Client: The target is prefoldin subunit 1 from Pentapetalae: MATTLSSSSAAAAMADSTQSLLKQVRSHEVSIAELSALSSSRTVYQKNGNIFFRTSVQQATASEKKQLDTLKAKLQKLNPAN

The starting nanobody, numbered sequentially, is: EVQLQESGGGLVQAGGSLRLSCAASGSSFTIYVAGWYRQAPGKQREVVAVINADGRAAYVDSVKGRFTISRDNAKNTVYLQMNSLKPEDTAVYYCNVLVDSRSVTEEWGKGTLVTVSS

Computed backbone of the complex, before any changes:
Amino acid sequence: MATTLSSSSAAAAMADSTQSLLKQVRSHEVSIAELSALSSSRTVYQKNGNIFFRTSVQQATASEKKQLDTLKAKLQKLNPAN
Amino acid sequence: EVQLQESGGGLVQAGGSLRLSCAASGSSFTIYVAGWYRQAPGKQREVVAVINADGRAAYVDSVKGRFTISRDNAKNTVYLQMNSLKPEDTAVYYCNVLVDSRSVTEEWGKGTLVTVSS
């Protein structure tokens, strides 16, 4: 019978999940910062008719902020599940 | 910018108790996840306990039932109550918090030494 500290303990699992979420949060923070730098020099692609539109800097920023807010909520409520 | 100040470490006899505190200070911040980690001489730093913003906690098996992590969000302070201490609990204990201020950052305390004598 072996007694070993496992990386799968509830505390270790919660810590690992925190690090994974943090990486995602930082990715979205970087994206938002980059989009904000484009506001005065942005290129807006508009496809007409039968082709889809490229998103605006404004819409891309809103999408990134929504994803960031979702990840922050996950960080606040992170459970020691599994 | 958030700074952490730890207190409560020291020398204690086996079977004794200590309470560690980690006070976070700074302007306009939120603590998401907090935890206590420890590093014994010659060993890698390991997680001891973690707690989310709602107060839900998880522990490493070796401390379960003996240690309790808690937080006081009004004081921005995280605690580790350590009961029934054993010599193998001897380590430097580090506070770790995930805070949101201007961005989300991971902050570490400087560490506080806990020595448990037999």

Consultant: All structures and binding outcomes here are computed, not measured.

Client: Would you keep the V104→P design or drop it?

Consultant: Drop it; predicted binding suffers. In the binder's CDR3, V104 rests against target V25 and K72, and its backbone hydrogen-bonds to E29. The proline design has no reliable pose. Proline lacks an amide hydrogen and restricts the backbone, which may disturb that arrangement.

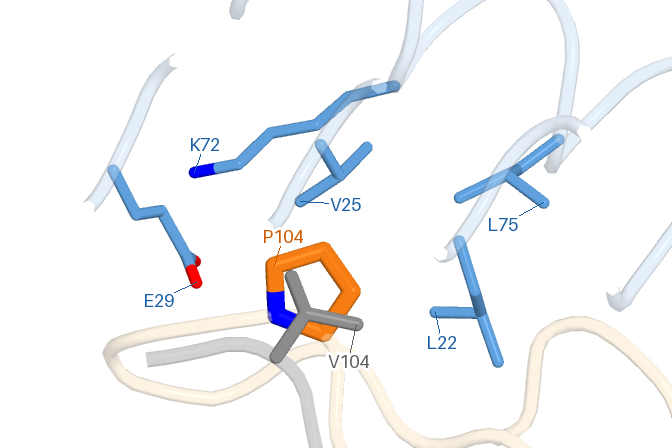
V104→P (old side chain gray, new orange) near target V25, E29 and K72 (blue). In every panel, a dashed line is a polar contact in that particular model; the text counts only contacts that most of the models share.

Client: True or false: compared with the best design so far, V50→F changes binding very little.

Consultant: False; predicted binding deteriorates sharply. V50 in CDR2 nestles against A11 and M14 on a target helix. With phenylalanine, no trustworthy complex emerges, perhaps because the ring needs more room than this spot offers.

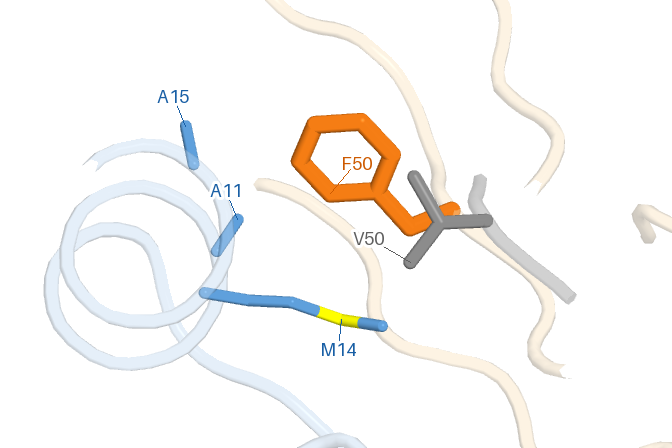
V50→F beside target A11, M14 and A15.

Client: Is A58→L expected to enhance or reduce affinity?

Consultant: It is expected to reduce it greatly. The methyl group of A58, in CDR2, meets target A10, A11 and P80. The leucine design finds no convincing placement, suggesting that these surfaces sit too close for a larger side chain.

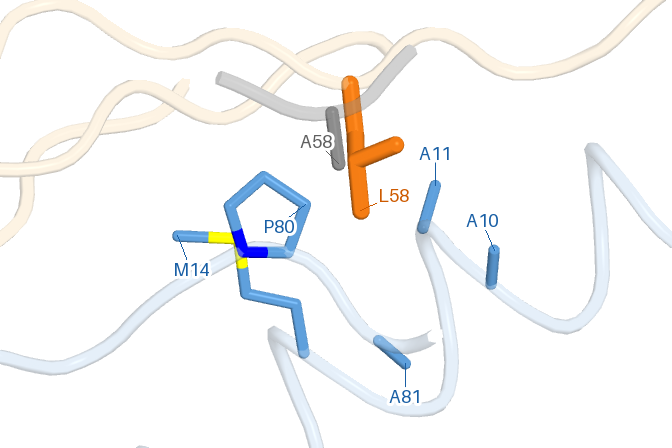
A58→L among target A10, A11 and P80.

Client: True or false: I51→V with Y59→M would favor binding over the best design so far.

Consultant: False; predicted binding is about the same. Both CDR2 positions are peripheral. Residue 51 grazes target M14 before and after, while residue 59 goes from brushing A10 and A11 to brushing only A11. The swaps aren't carried forward.

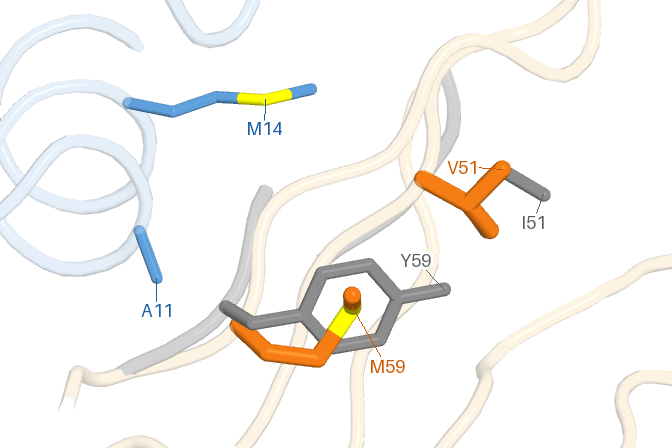
I51→V and Y59→M with target A11 and M14.

Client: Would you keep or drop Y59→F together with S103→G?

Consultant: Either way; predicted binding hardly shifts, so the starting design stays. F59 skims target S9 as well as A10 and A11, and CDR3 residue 103 only grazes E29 as either serine or glycine. Neither lost hydroxyl seems important.

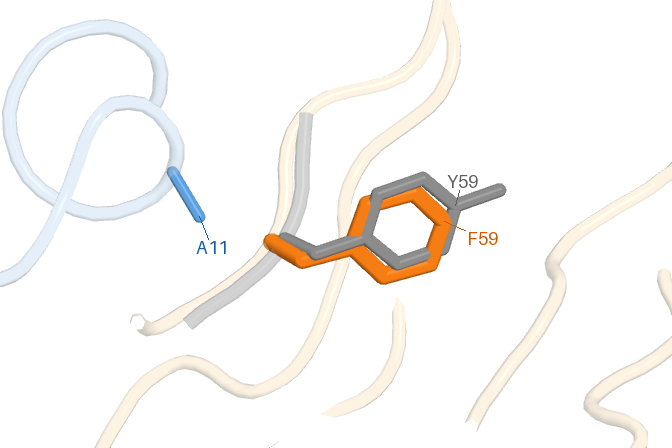
Y59→F near target A11.

Client: True or false: D100→F makes little difference to binding.

Consultant: False; predicted binding falls steeply. D100 in CDR3 forms a salt bridge with target K72, and the phenylalanine design has no dependable pose. A nonpolar ring probably makes a poor replacement for the lysine's polar partner.

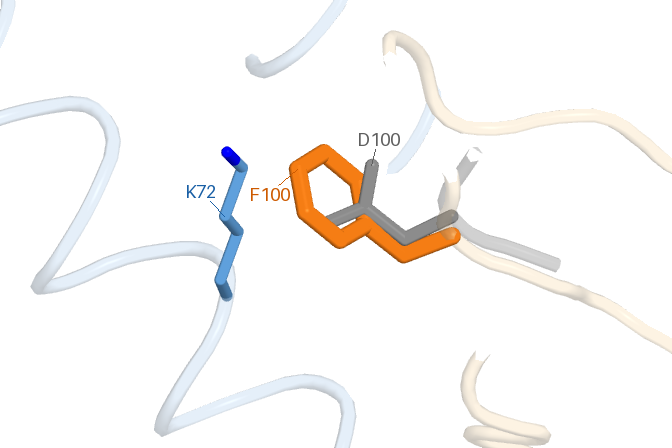
D100→F beside target K72.

Client: Should V50→Y with A58→V enhance or reduce affinity?

Consultant: The prediction is a large reduction. V50 normally meets target A11 and M14, and A58 meets A10, A11 and P80, but this design can't be placed with confidence. Crowding would fit the earlier results at both positions, though neither swap can be blamed individually.

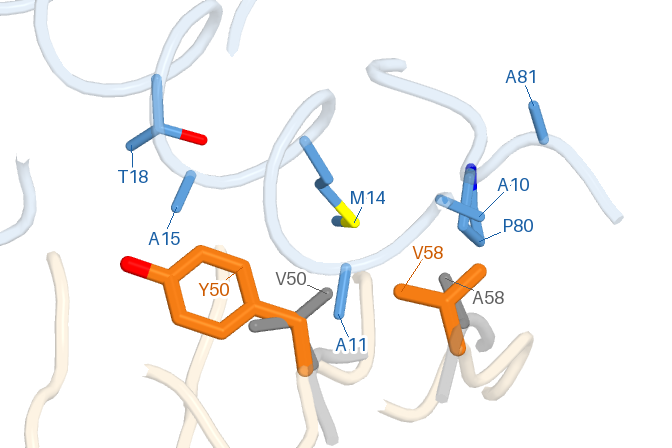
V50→Y and A58→V around target A10, A11, M14 and P80.

Client: True or false: D100→S would favor binding.

Consultant: False; it is predicted to disfavor it, though less than phenylalanine does. The salt bridge to target K72 disappears, and serine makes no lasting contact. It is polar, but probably too short to reach the lysine.

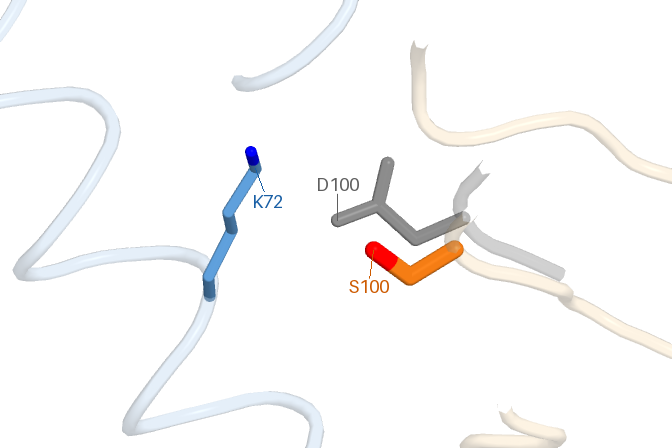
D100→S with target K72.

Client: Is N52→M a swap to keep or drop?

Consultant: Drop it; modelled binding suffers badly. N52 in CDR2 hydrogen-bonds to the backbone of L78, in a target loop. Methionine's side chain can't offer the same bond, which may be why no credible pose is found.

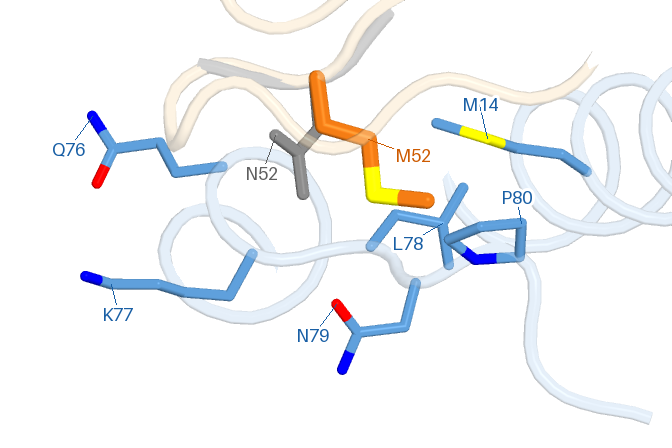
N52→M, overlaid on the earlier design's pose, near target K77, L78 and N79.

Client: True or false: A58→F leaves binding much as it is.

Consultant: False; computed binding is far weaker. Alanine's fit against target A10, A11 and P80 gives way to an uncertain placement. As with leucine, the likely cause is too much bulk in a tight space.

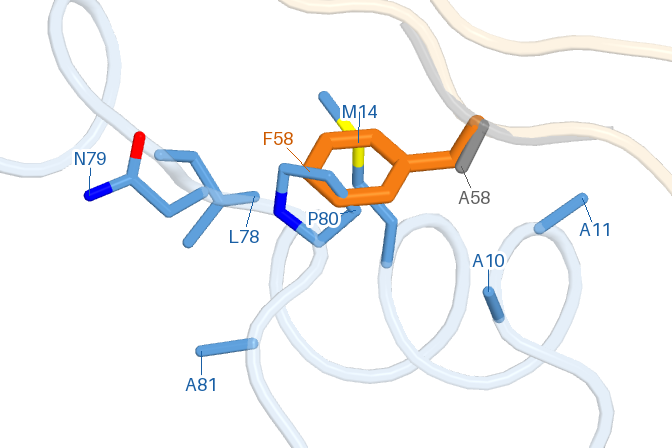
A58→F, overlaid on the earlier design's pose, among target A10, A11 and P80.

Client: Is Y32→F with S103→F expected to raise or lower affinity?

Consultant: It is expected to lower it considerably. Y32 in CDR1 lies against target K72, L75 and Q76, while S103 just brushes E29. The new design has no reliable pose. The missing tyrosine hydroxyl, the new ring at 103, or both could be responsible.

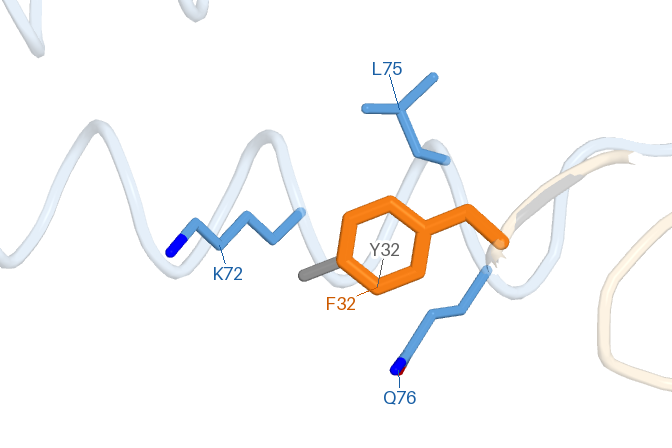
Y32→F, overlaid on the earlier design's pose, beside target K72, L75 and Q76.

Client: True or false: L98→R would favor binding.

Consultant: False; it is predicted to disfavor it strongly. L98 in CDR3 sits against target L22 and L75, and the arginine design yields no convincing complex. Burying a charge between leucines is probably costly.

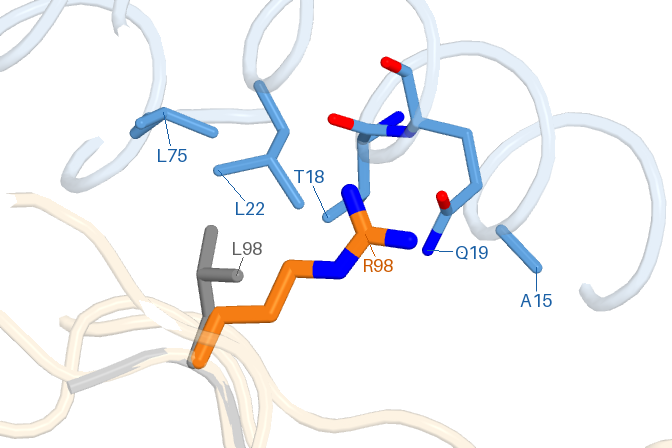
L98→R, overlaid on the earlier design's pose, near target T18, L22 and L75.

Client: Would you keep or drop D54→L with R56→S?

Consultant: Keep them; predicted binding improves, making this the best design so far. In CDR2, residue 54 trades its salt bridge with target K77 for nonpolar contact, plausibly along the lysine's hydrocarbon stem. Residue 56 gives up a hydrogen bond to N79 and close contact with N79 and P80, and now only skims M14 and N79. Binder L98 also gains contact with target T18. These changes don't fully explain the gain, and neither swap can be credited alone.

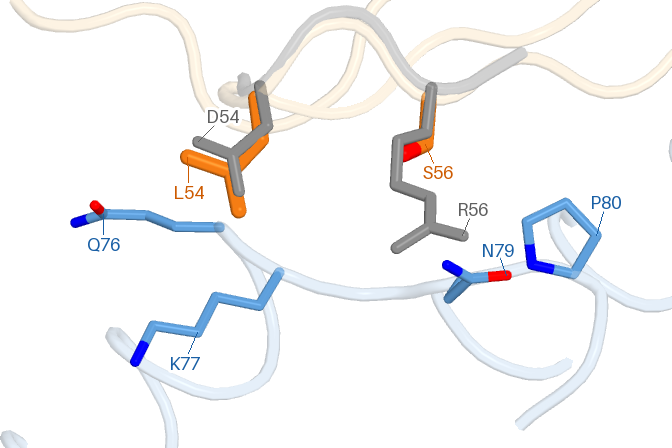
D54→L and R56→S near target K77, N79 and P80.

Client: True or false: added to that design, L98→I changes binding very little.

Consultant: False; predicted binding improves again, and the swap is carried forward. Isoleucine keeps leucine's contacts with target T18 and L22 but loses L75, which binder V33 now touches. The site stays hydrophobic, and branching nearer the backbone may let the neighboring side chains settle better.

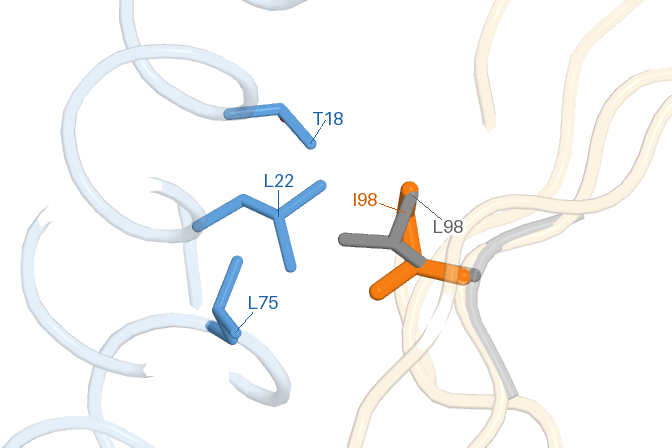
L98→I with target T18, L22 and L75.

Client: Is D100→Q expected to enhance or reduce affinity?

Consultant: Neither, by the prediction, so D100 stays. A hydrogen bond to target K72 replaces the salt bridge, while binder V50 loses contact with target A11. Taken with serine and phenylalanine, this suggests that a polar group reaching K72 matters more than a negative charge.

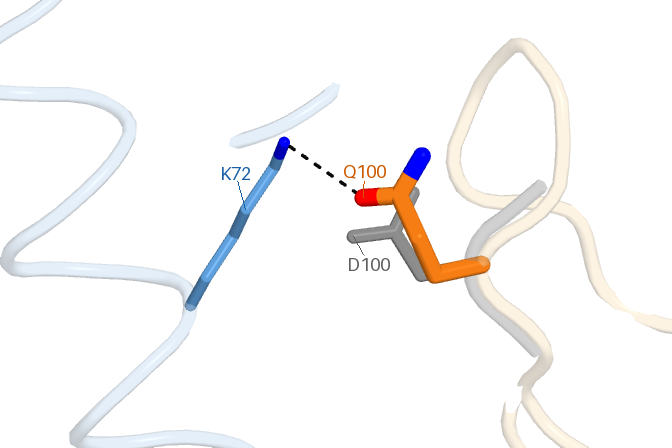
D100→Q beside target K72.

Client: True or false: Y59→H with V104→K would favor binding over the best design so far.

Consultant: False; predicted binding is much worse. Y59 only brushes target S9, A10 and A11, whereas V104 now lies against L22, V25 and K72, with its backbone bond to E29. The new design has no trustworthy pose. A lysine near hydrophobic residues and another lysine is a plausible cause, but the swaps aren't separated.

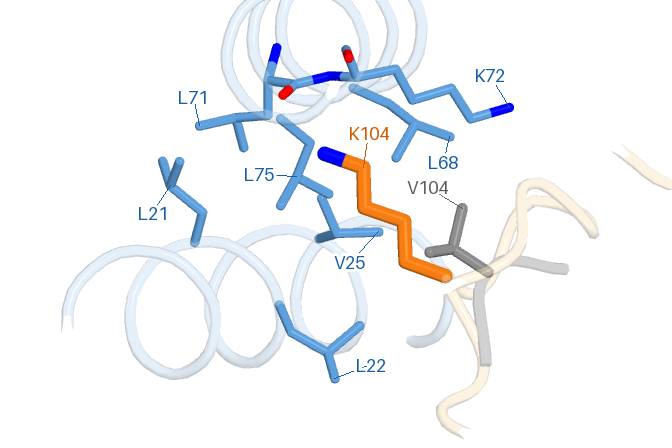
V104→K, overlaid on the earlier design's pose, near target L22, V25 and K72.

Client: Which design is best overall?

Consultant: The one carrying D54→L, R56→S and L98→I. It is predicted to bind far better than the start, with moderate confidence in its interface. Its sequence is: EVQLQESGGGLVQAGGSLRLSCAASGSSFTIYVAGWYRQAPGKQREVVAVINALGSAAYVDSVKGRFTISRDNAKNTVYLQMNSLKPEDTAVYYCNVIVDSRSVTEEWGKGTLVTVSS

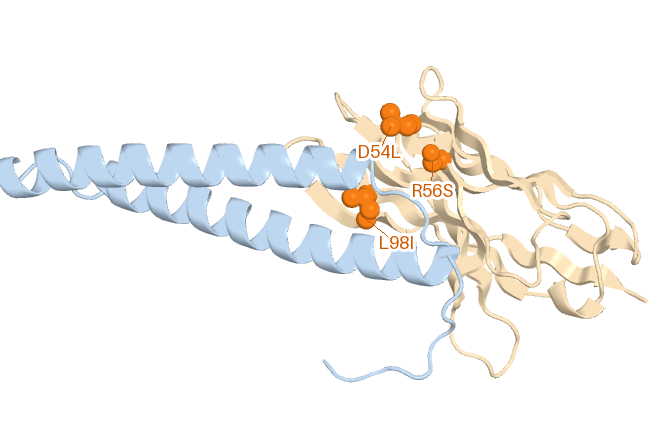
The final complex, with the target pale blue, the binder pale orange and the changed side chains as orange spheres.

Client: What does this target want from a binder?

Consultant: The predictions favor compact nonpolar side chains against its helices: valine at binder position 50 for target A11 and M14, alanine at 58 for A10, A11 and P80, isoleucine at 98 for T18 and L22, and valine at 104 for L22, V25 and K72. They also favor asparagine at 52 for the target's L78 backbone, aspartate or glutamine at 100 for K72, and leucine at 54 paired with serine at 56 near K77 and P80.

Binder Y32, V33, V47, A53, V60 and E106 also contact the target, but their individual importance is untested. Positions 51, 59 and 103 tolerate some modest swaps. The predictions argue against bulk at 50 or 58, arginine at 98, proline and possibly lysine at 104, and side chains that give up the polar contacts at 52 or 100.